# Variants of a nanobody designed against a four-helix bundle protein

The target was a bacterial four-helix bundle protein.

Target sequence: MTRLDKLRSRYLQDSLPVRLGGLAANLARVASFSKHDGHRDAVSATLQESKWFIEWIAADMGRSDSAELVRLQVRLALWQLQASKKWNDDQWRSEIAVQSEQWSQRLLKMSGLVGTVSE

Starting nanobody, numbered sequentially: EVQLVESGGGLVQPGGSLTLSCAASGFTDPYSDDAWYRQAPGKKRELVAGIMYNGYTYYDDSVKGRFTISRDNAKNSVYLQMNSLRAEDTAVYYCARYHYYRGGVPFEVWGQGTLVTVSS

All structures and effects on binding were computational predictions, and none was measured.

(1) In silico, p.Tyr100Val left affinity about where it was in the starting design. In the binder's CDR3 loop, Tyr100 had rested against target Ala25 and Ala28, whereas the smaller valine reached only Ala25. The binder shifted, its Tyr31 leaving target Val18 and Gly22 and its Tyr37 gaining a hydrogen bond to target His39. Gains may have offset losses, and the start remained the working design.

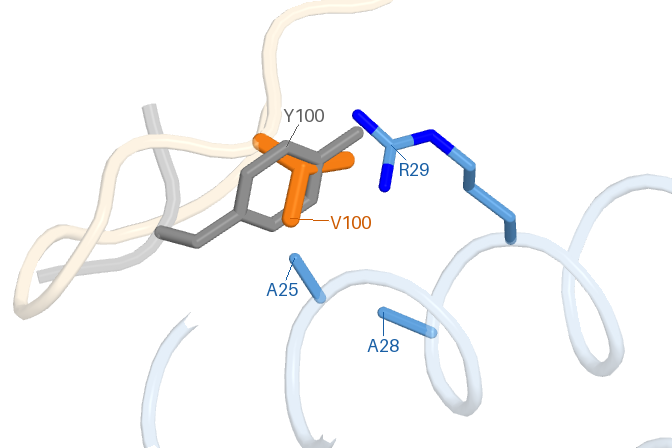
Binder mutation p.Tyr100Val, with the old side chain gray, the new one orange, and target Ala25, Ala28 and Arg29 blue. Each close-up shows one of several predicted models, with close polar atoms joined by dashes; the discussion ignores those that don't recur across predictions.

(2) For p.Val105Tyr, the predicted call was no real change in binding. This CDR3 valine had no stable partner on the target. Tyrosine reached target Val114, but binder Met52 lost contact with target Arg29, and the mutation was not kept.

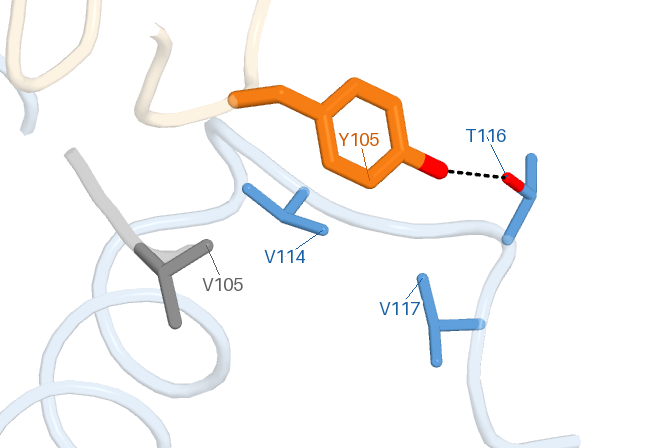
p.Val105Tyr near target Val114, Thr116 and Val117, with the old binder superposed on the new pose.

(3) When p.His99Phe was put into the binder, modelled affinity held. Neither ring at this CDR3 position engaged the target consistently, so the added hydrophobicity probably had nothing to act on. His99 stayed.

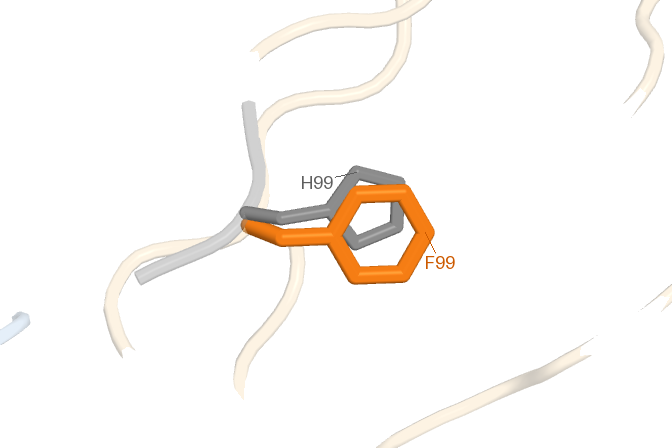
p.His99Phe, with no target residue near enough to draw.

(4) In silico, p.Asp33Glu lowered affinity. Asp33 in CDR1 had lain against target Arg29 and formed a salt bridge with it. With glutamate, the binder could not be placed reliably. Since the charge was preserved, the pairing may depend on the shorter reach of aspartate, which was retained.

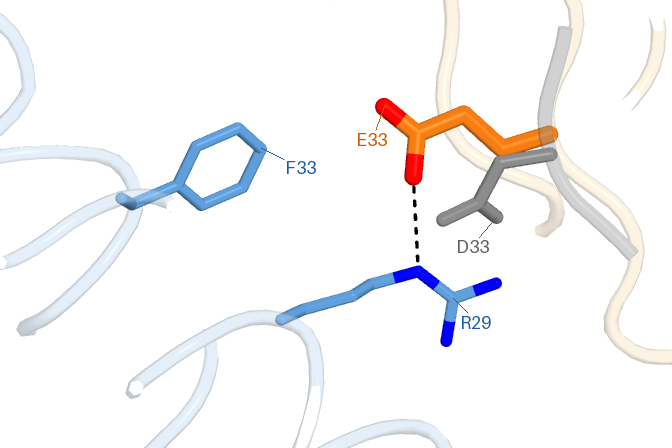
p.Asp33Glu beside target Arg29 and Phe33.

(5) The prediction for p.Tyr100Phe was enhanced binding. Without its hydroxyl, the ring left target Ala25, kept Ala28 and added Arg29, Ser32 and Phe33, a helical patch that may suit a wholly nonpolar ring. The binder repositioned, so that its Asp33 met target Phe33, its Leu47 met target Gly38 and its Tyr37 hydrogen-bonded to target His39. Binder Tyr31 gave up target Asp14, Val18 and Gly22. This variant became the working design.

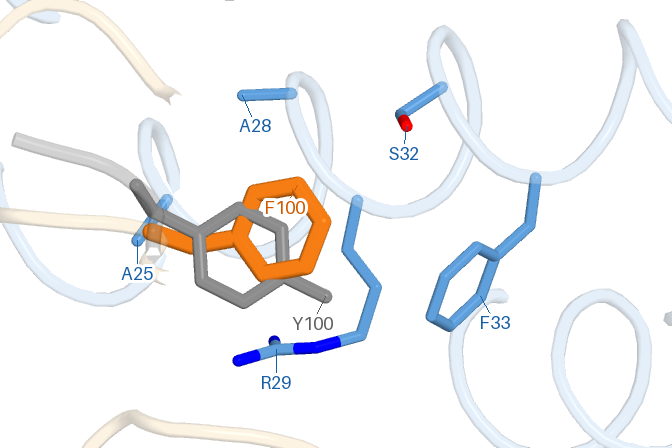
p.Tyr100Phe among target Ala25, Ala28, Arg29, Ser32 and Phe33, with the old binder superposed on the new pose.

(6) When p.Tyr98Phe was added, predicted affinity rose. This CDR3 residue lay against target Phe33 both before and after, so the contacts did not explain the gain. Removing the hydroxyl may have eased burial of the ring. The mutation was carried forward with Phe100.

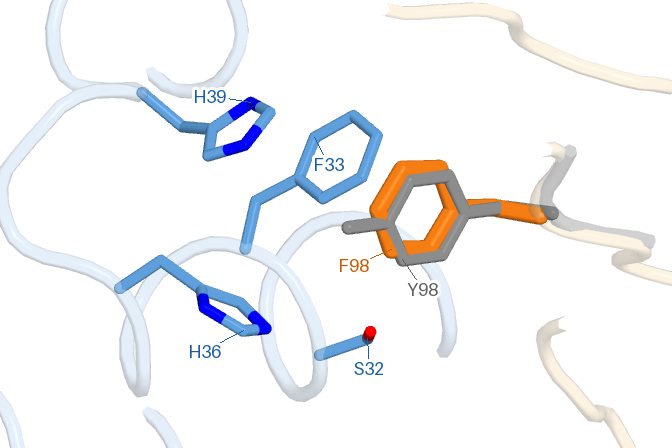
p.Tyr98Phe near target Ser32, Phe33, His36 and His39.

(7) In silico, p.Glu108Arg did not appreciably alter affinity. The CDR3 glutamate had made no lasting contact with the target, while arginine formed a hydrogen bond to target His36. A bond to this loop residue may have been worth little in competition with water, and Glu108 stayed.

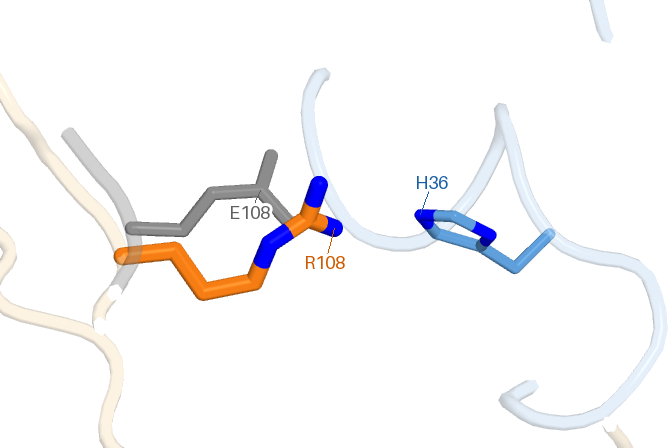
p.Glu108Arg beside target His36.

(8) For the reversion p.Phe100Tyr, the predicted call was greatly reduced binding. The ring regained target Ala25 but lost Ser32 and Phe33. Binder Arg102 also lost its salt bridge to target Asp14 and its contact with Val18, and binder Tyr58 parted from target Asp41. The hydroxyl appeared incompatible with the seat that phenylalanine occupied, and the working design kept Phe100.

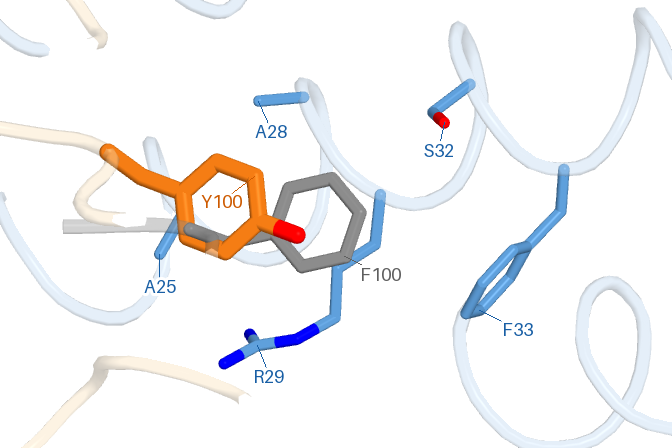
p.Phe100Tyr among target Ala25, Ala28, Arg29, Ser32 and Phe33.

(9) With p.Asn54Pro in the binder, computed affinity fell. Asn54 in CDR2 had hydrogen-bonded to target Glu49, and proline, which has no donor, made no consistent contact. Neighbouring Tyr53 lost its own bond to Glu49, and both it and binder Asp33 lost packing against target Arg29, suggesting that proline also distorted the loop. New contacts from binder Met52 to target Arg29 and Phe33 did not compensate, and Asn54 was retained.

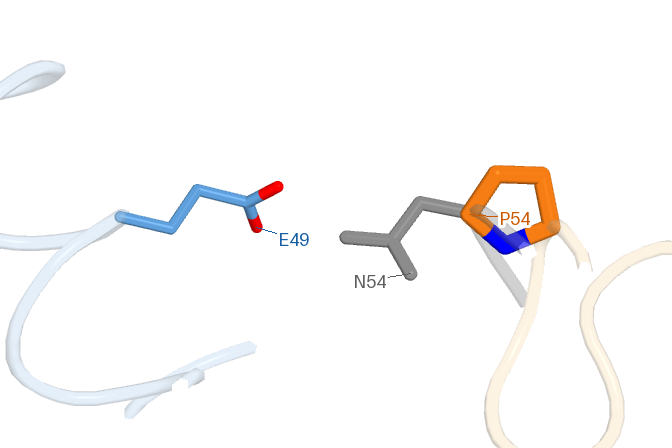
p.Asn54Pro beside target Glu49.

(10) In silico, p.Phe100Glu lowered affinity sharply. Glutamate kept only target Arg29, giving up Ala28, Ser32 and Phe33, while binder Arg102 came away from target Asp14, Val18 and Gly22. Binder Phe98 and Glu108 picked up target His39 and His36, respectively. A negative charge beside Arg29 was apparently no substitute for a broad nonpolar face, and the variant was set aside.

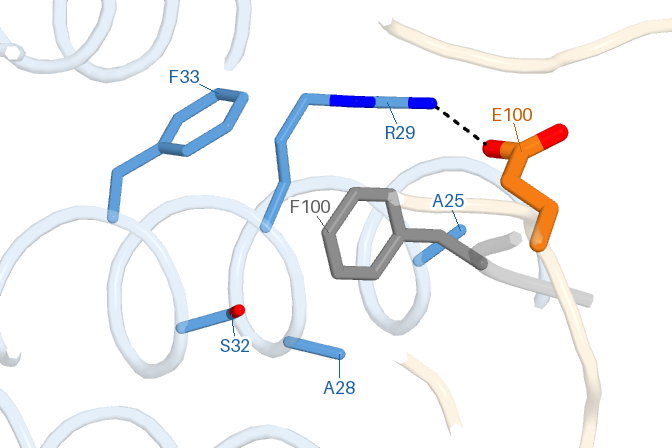
p.Phe100Glu among target Ala25, Ala28, Arg29, Ser32 and Phe33.

(11) The prediction for p.Met52Leu was stronger binding. Both side chains at this CDR2 position touched target Ala42, so the contacts gave no reason for the difference. Leucine is less flexible and may pay a smaller entropic cost on binding. It joined Phe98 and Phe100 in the working design.

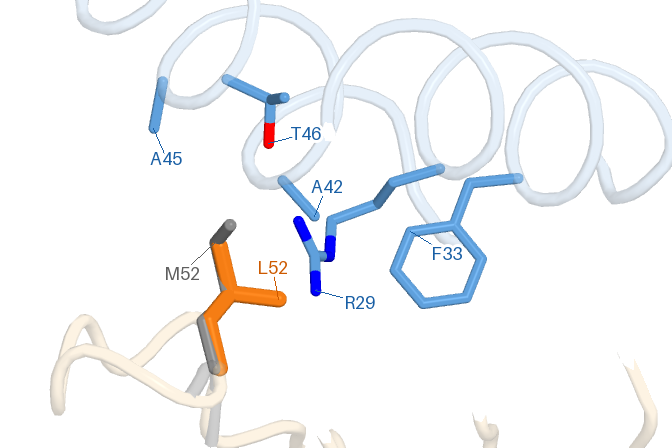
p.Met52Leu near target Arg29, Phe33, Ala42, Ala45 and Thr46.

(12) When p.Phe100Leu was introduced, modelled affinity fell steeply. Leucine held on to target Ala28 and Arg29 but did not reach Ser32 or Phe33. Hydrophobicity alone therefore seemed insufficient without the length and flat face of the ring. Phe100 was kept.

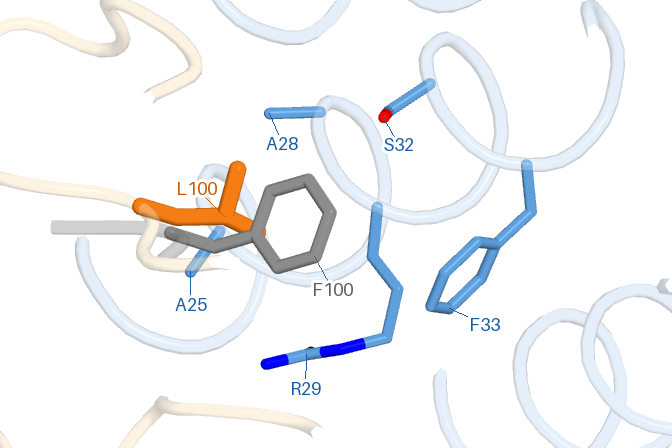
p.Phe100Leu among target Ala25, Ala28, Arg29, Ser32 and Phe33.

(13) In silico, p.Gly103Val left affinity essentially unchanged. Gly103 in CDR3 had only grazed target Leu108, and valine found no regular partner, so little was lost or gained. The mutation was not adopted.

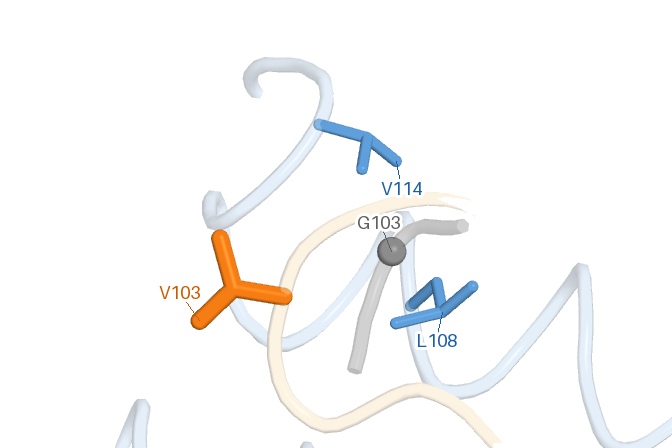
p.Gly103Val near target Leu108 and Val114.

(14) For p.Tyr31Phe, the predicted call was little or no effect on binding. In the working design, this CDR1 residue hydrogen-bonded to target Arg29 through its backbone. Phenylalanine did the same, consistent with a dispensable hydroxyl. Tyr31 stayed.

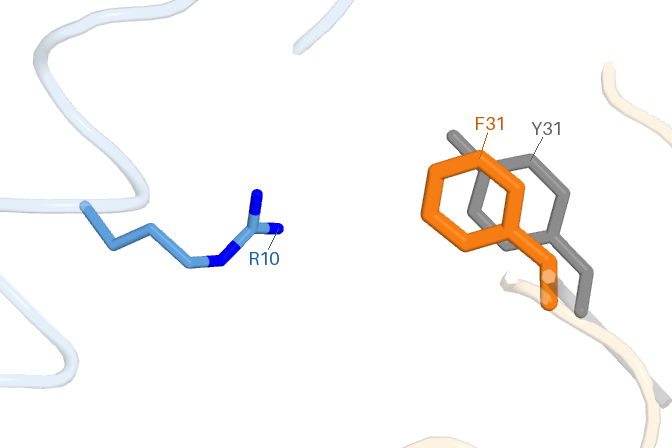
p.Tyr31Phe near target Arg10.

(15) With p.Gly103Phe in the binder, computed affinity held. Where glycine had merely brushed target Leu108, the ring lay against target Val18 and Leu113, and binder Tyr56 gained contact with target Asp41. The contacts did not explain why this extra packing brought no benefit. Gly103 remained.

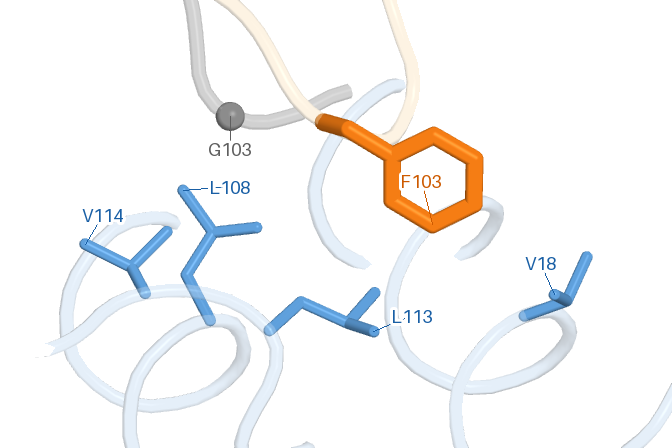
p.Gly103Phe near target Val18, Leu108, Leu113 and Val114.

(16) In silico, p.Tyr58His lowered affinity. Tyr58 in CDR2 had hydrogen-bonded to target His39 while covering His39, Asp41 and Ala42. Histidine preserved the bond but packed against Ala42 alone, suggesting that the larger ring's coverage mattered where the target's loop meets a helix. Tyr58 was retained.

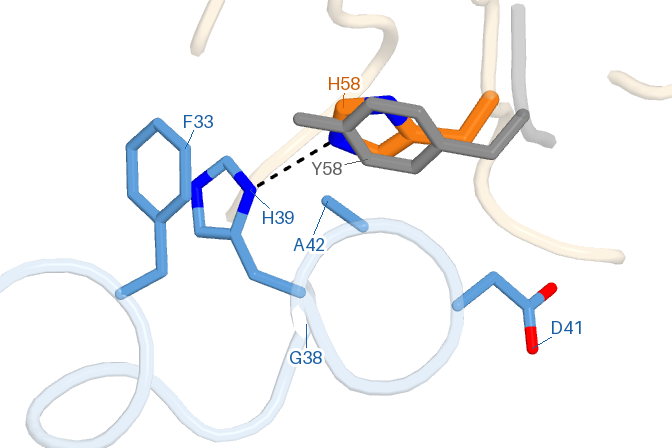
p.Tyr58His among target Phe33, Gly38, His39, Asp41 and Ala42.

(17) The prediction for p.Asp33Gly was much weaker binding. Glycine removed the side chain that had formed the salt bridge to target Arg29 and rested against Arg29 and Phe33, and no dependable binding mode emerged. Together with the glutamate result, this suggested that both charge and fit mattered here. The variant was set aside.

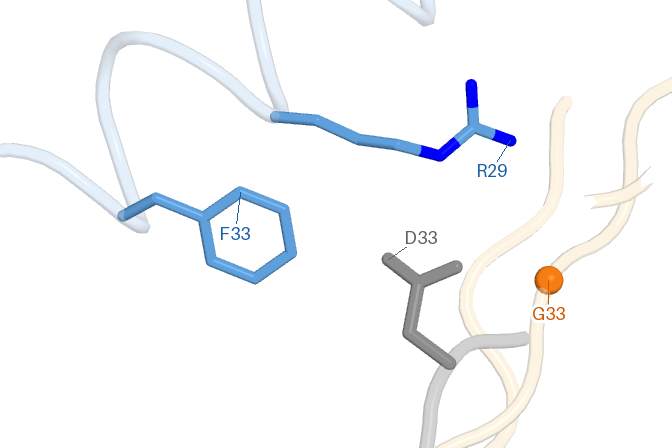
p.Asp33Gly beside target Arg29 and Phe33.

The best design overall carried p.Met52Leu + p.Tyr98Phe + p.Tyr100Phe. It was predicted to bind far better than the start, and its interface was modelled with confidence.

Final sequence: EVQLVESGGGLVQPGGSLTLSCAASGFTDPYSDDAWYRQAPGKKRELVAGILYNGYTYYDDSVKGRFTISRDNAKNSVYLQMNSLRAEDTAVYYCARFHFYRGGVPFEVWGQGTLVTVSS

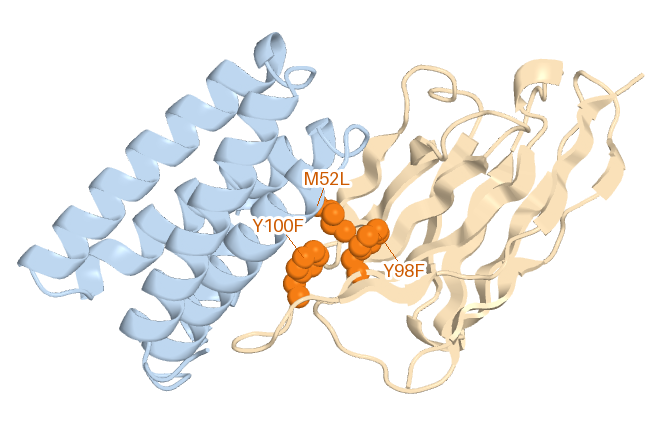
The whole final complex, with the target pale blue, the binder pale orange and the side chains that differ from the start as orange spheres.

The predictions favored a binder centred on target Arg29 and Phe33. Binder position 33 needed aspartate to pair with Arg29, and position 100 needed phenylalanine to span target Ala28, Arg29, Ser32 and Phe33. Phenylalanine was also preferred at binder position 98, against target Phe33, as was leucine at 52, against target Ala42, although the reasons were less clear.

Around this core, the predictions favored hydrogen-bond donors facing target Glu49, supplied by binder Tyr53 and Asn54, and a large hydrogen-bonding ring, Tyr58, at target His39. Framework residues Tyr37, Lys44 and Leu47 also engaged the target loop from Asp37 to His39, but were never varied.

Extra contacts from binder positions 103, 105 and 108 brought no predicted gain. The changes to avoid were lengthening or removing the binder's Asp33 side chain, placing proline at 54, shrinking Tyr58 to histidine, and replacing Phe100 with a hydroxylated, acidic or smaller aliphatic side chain.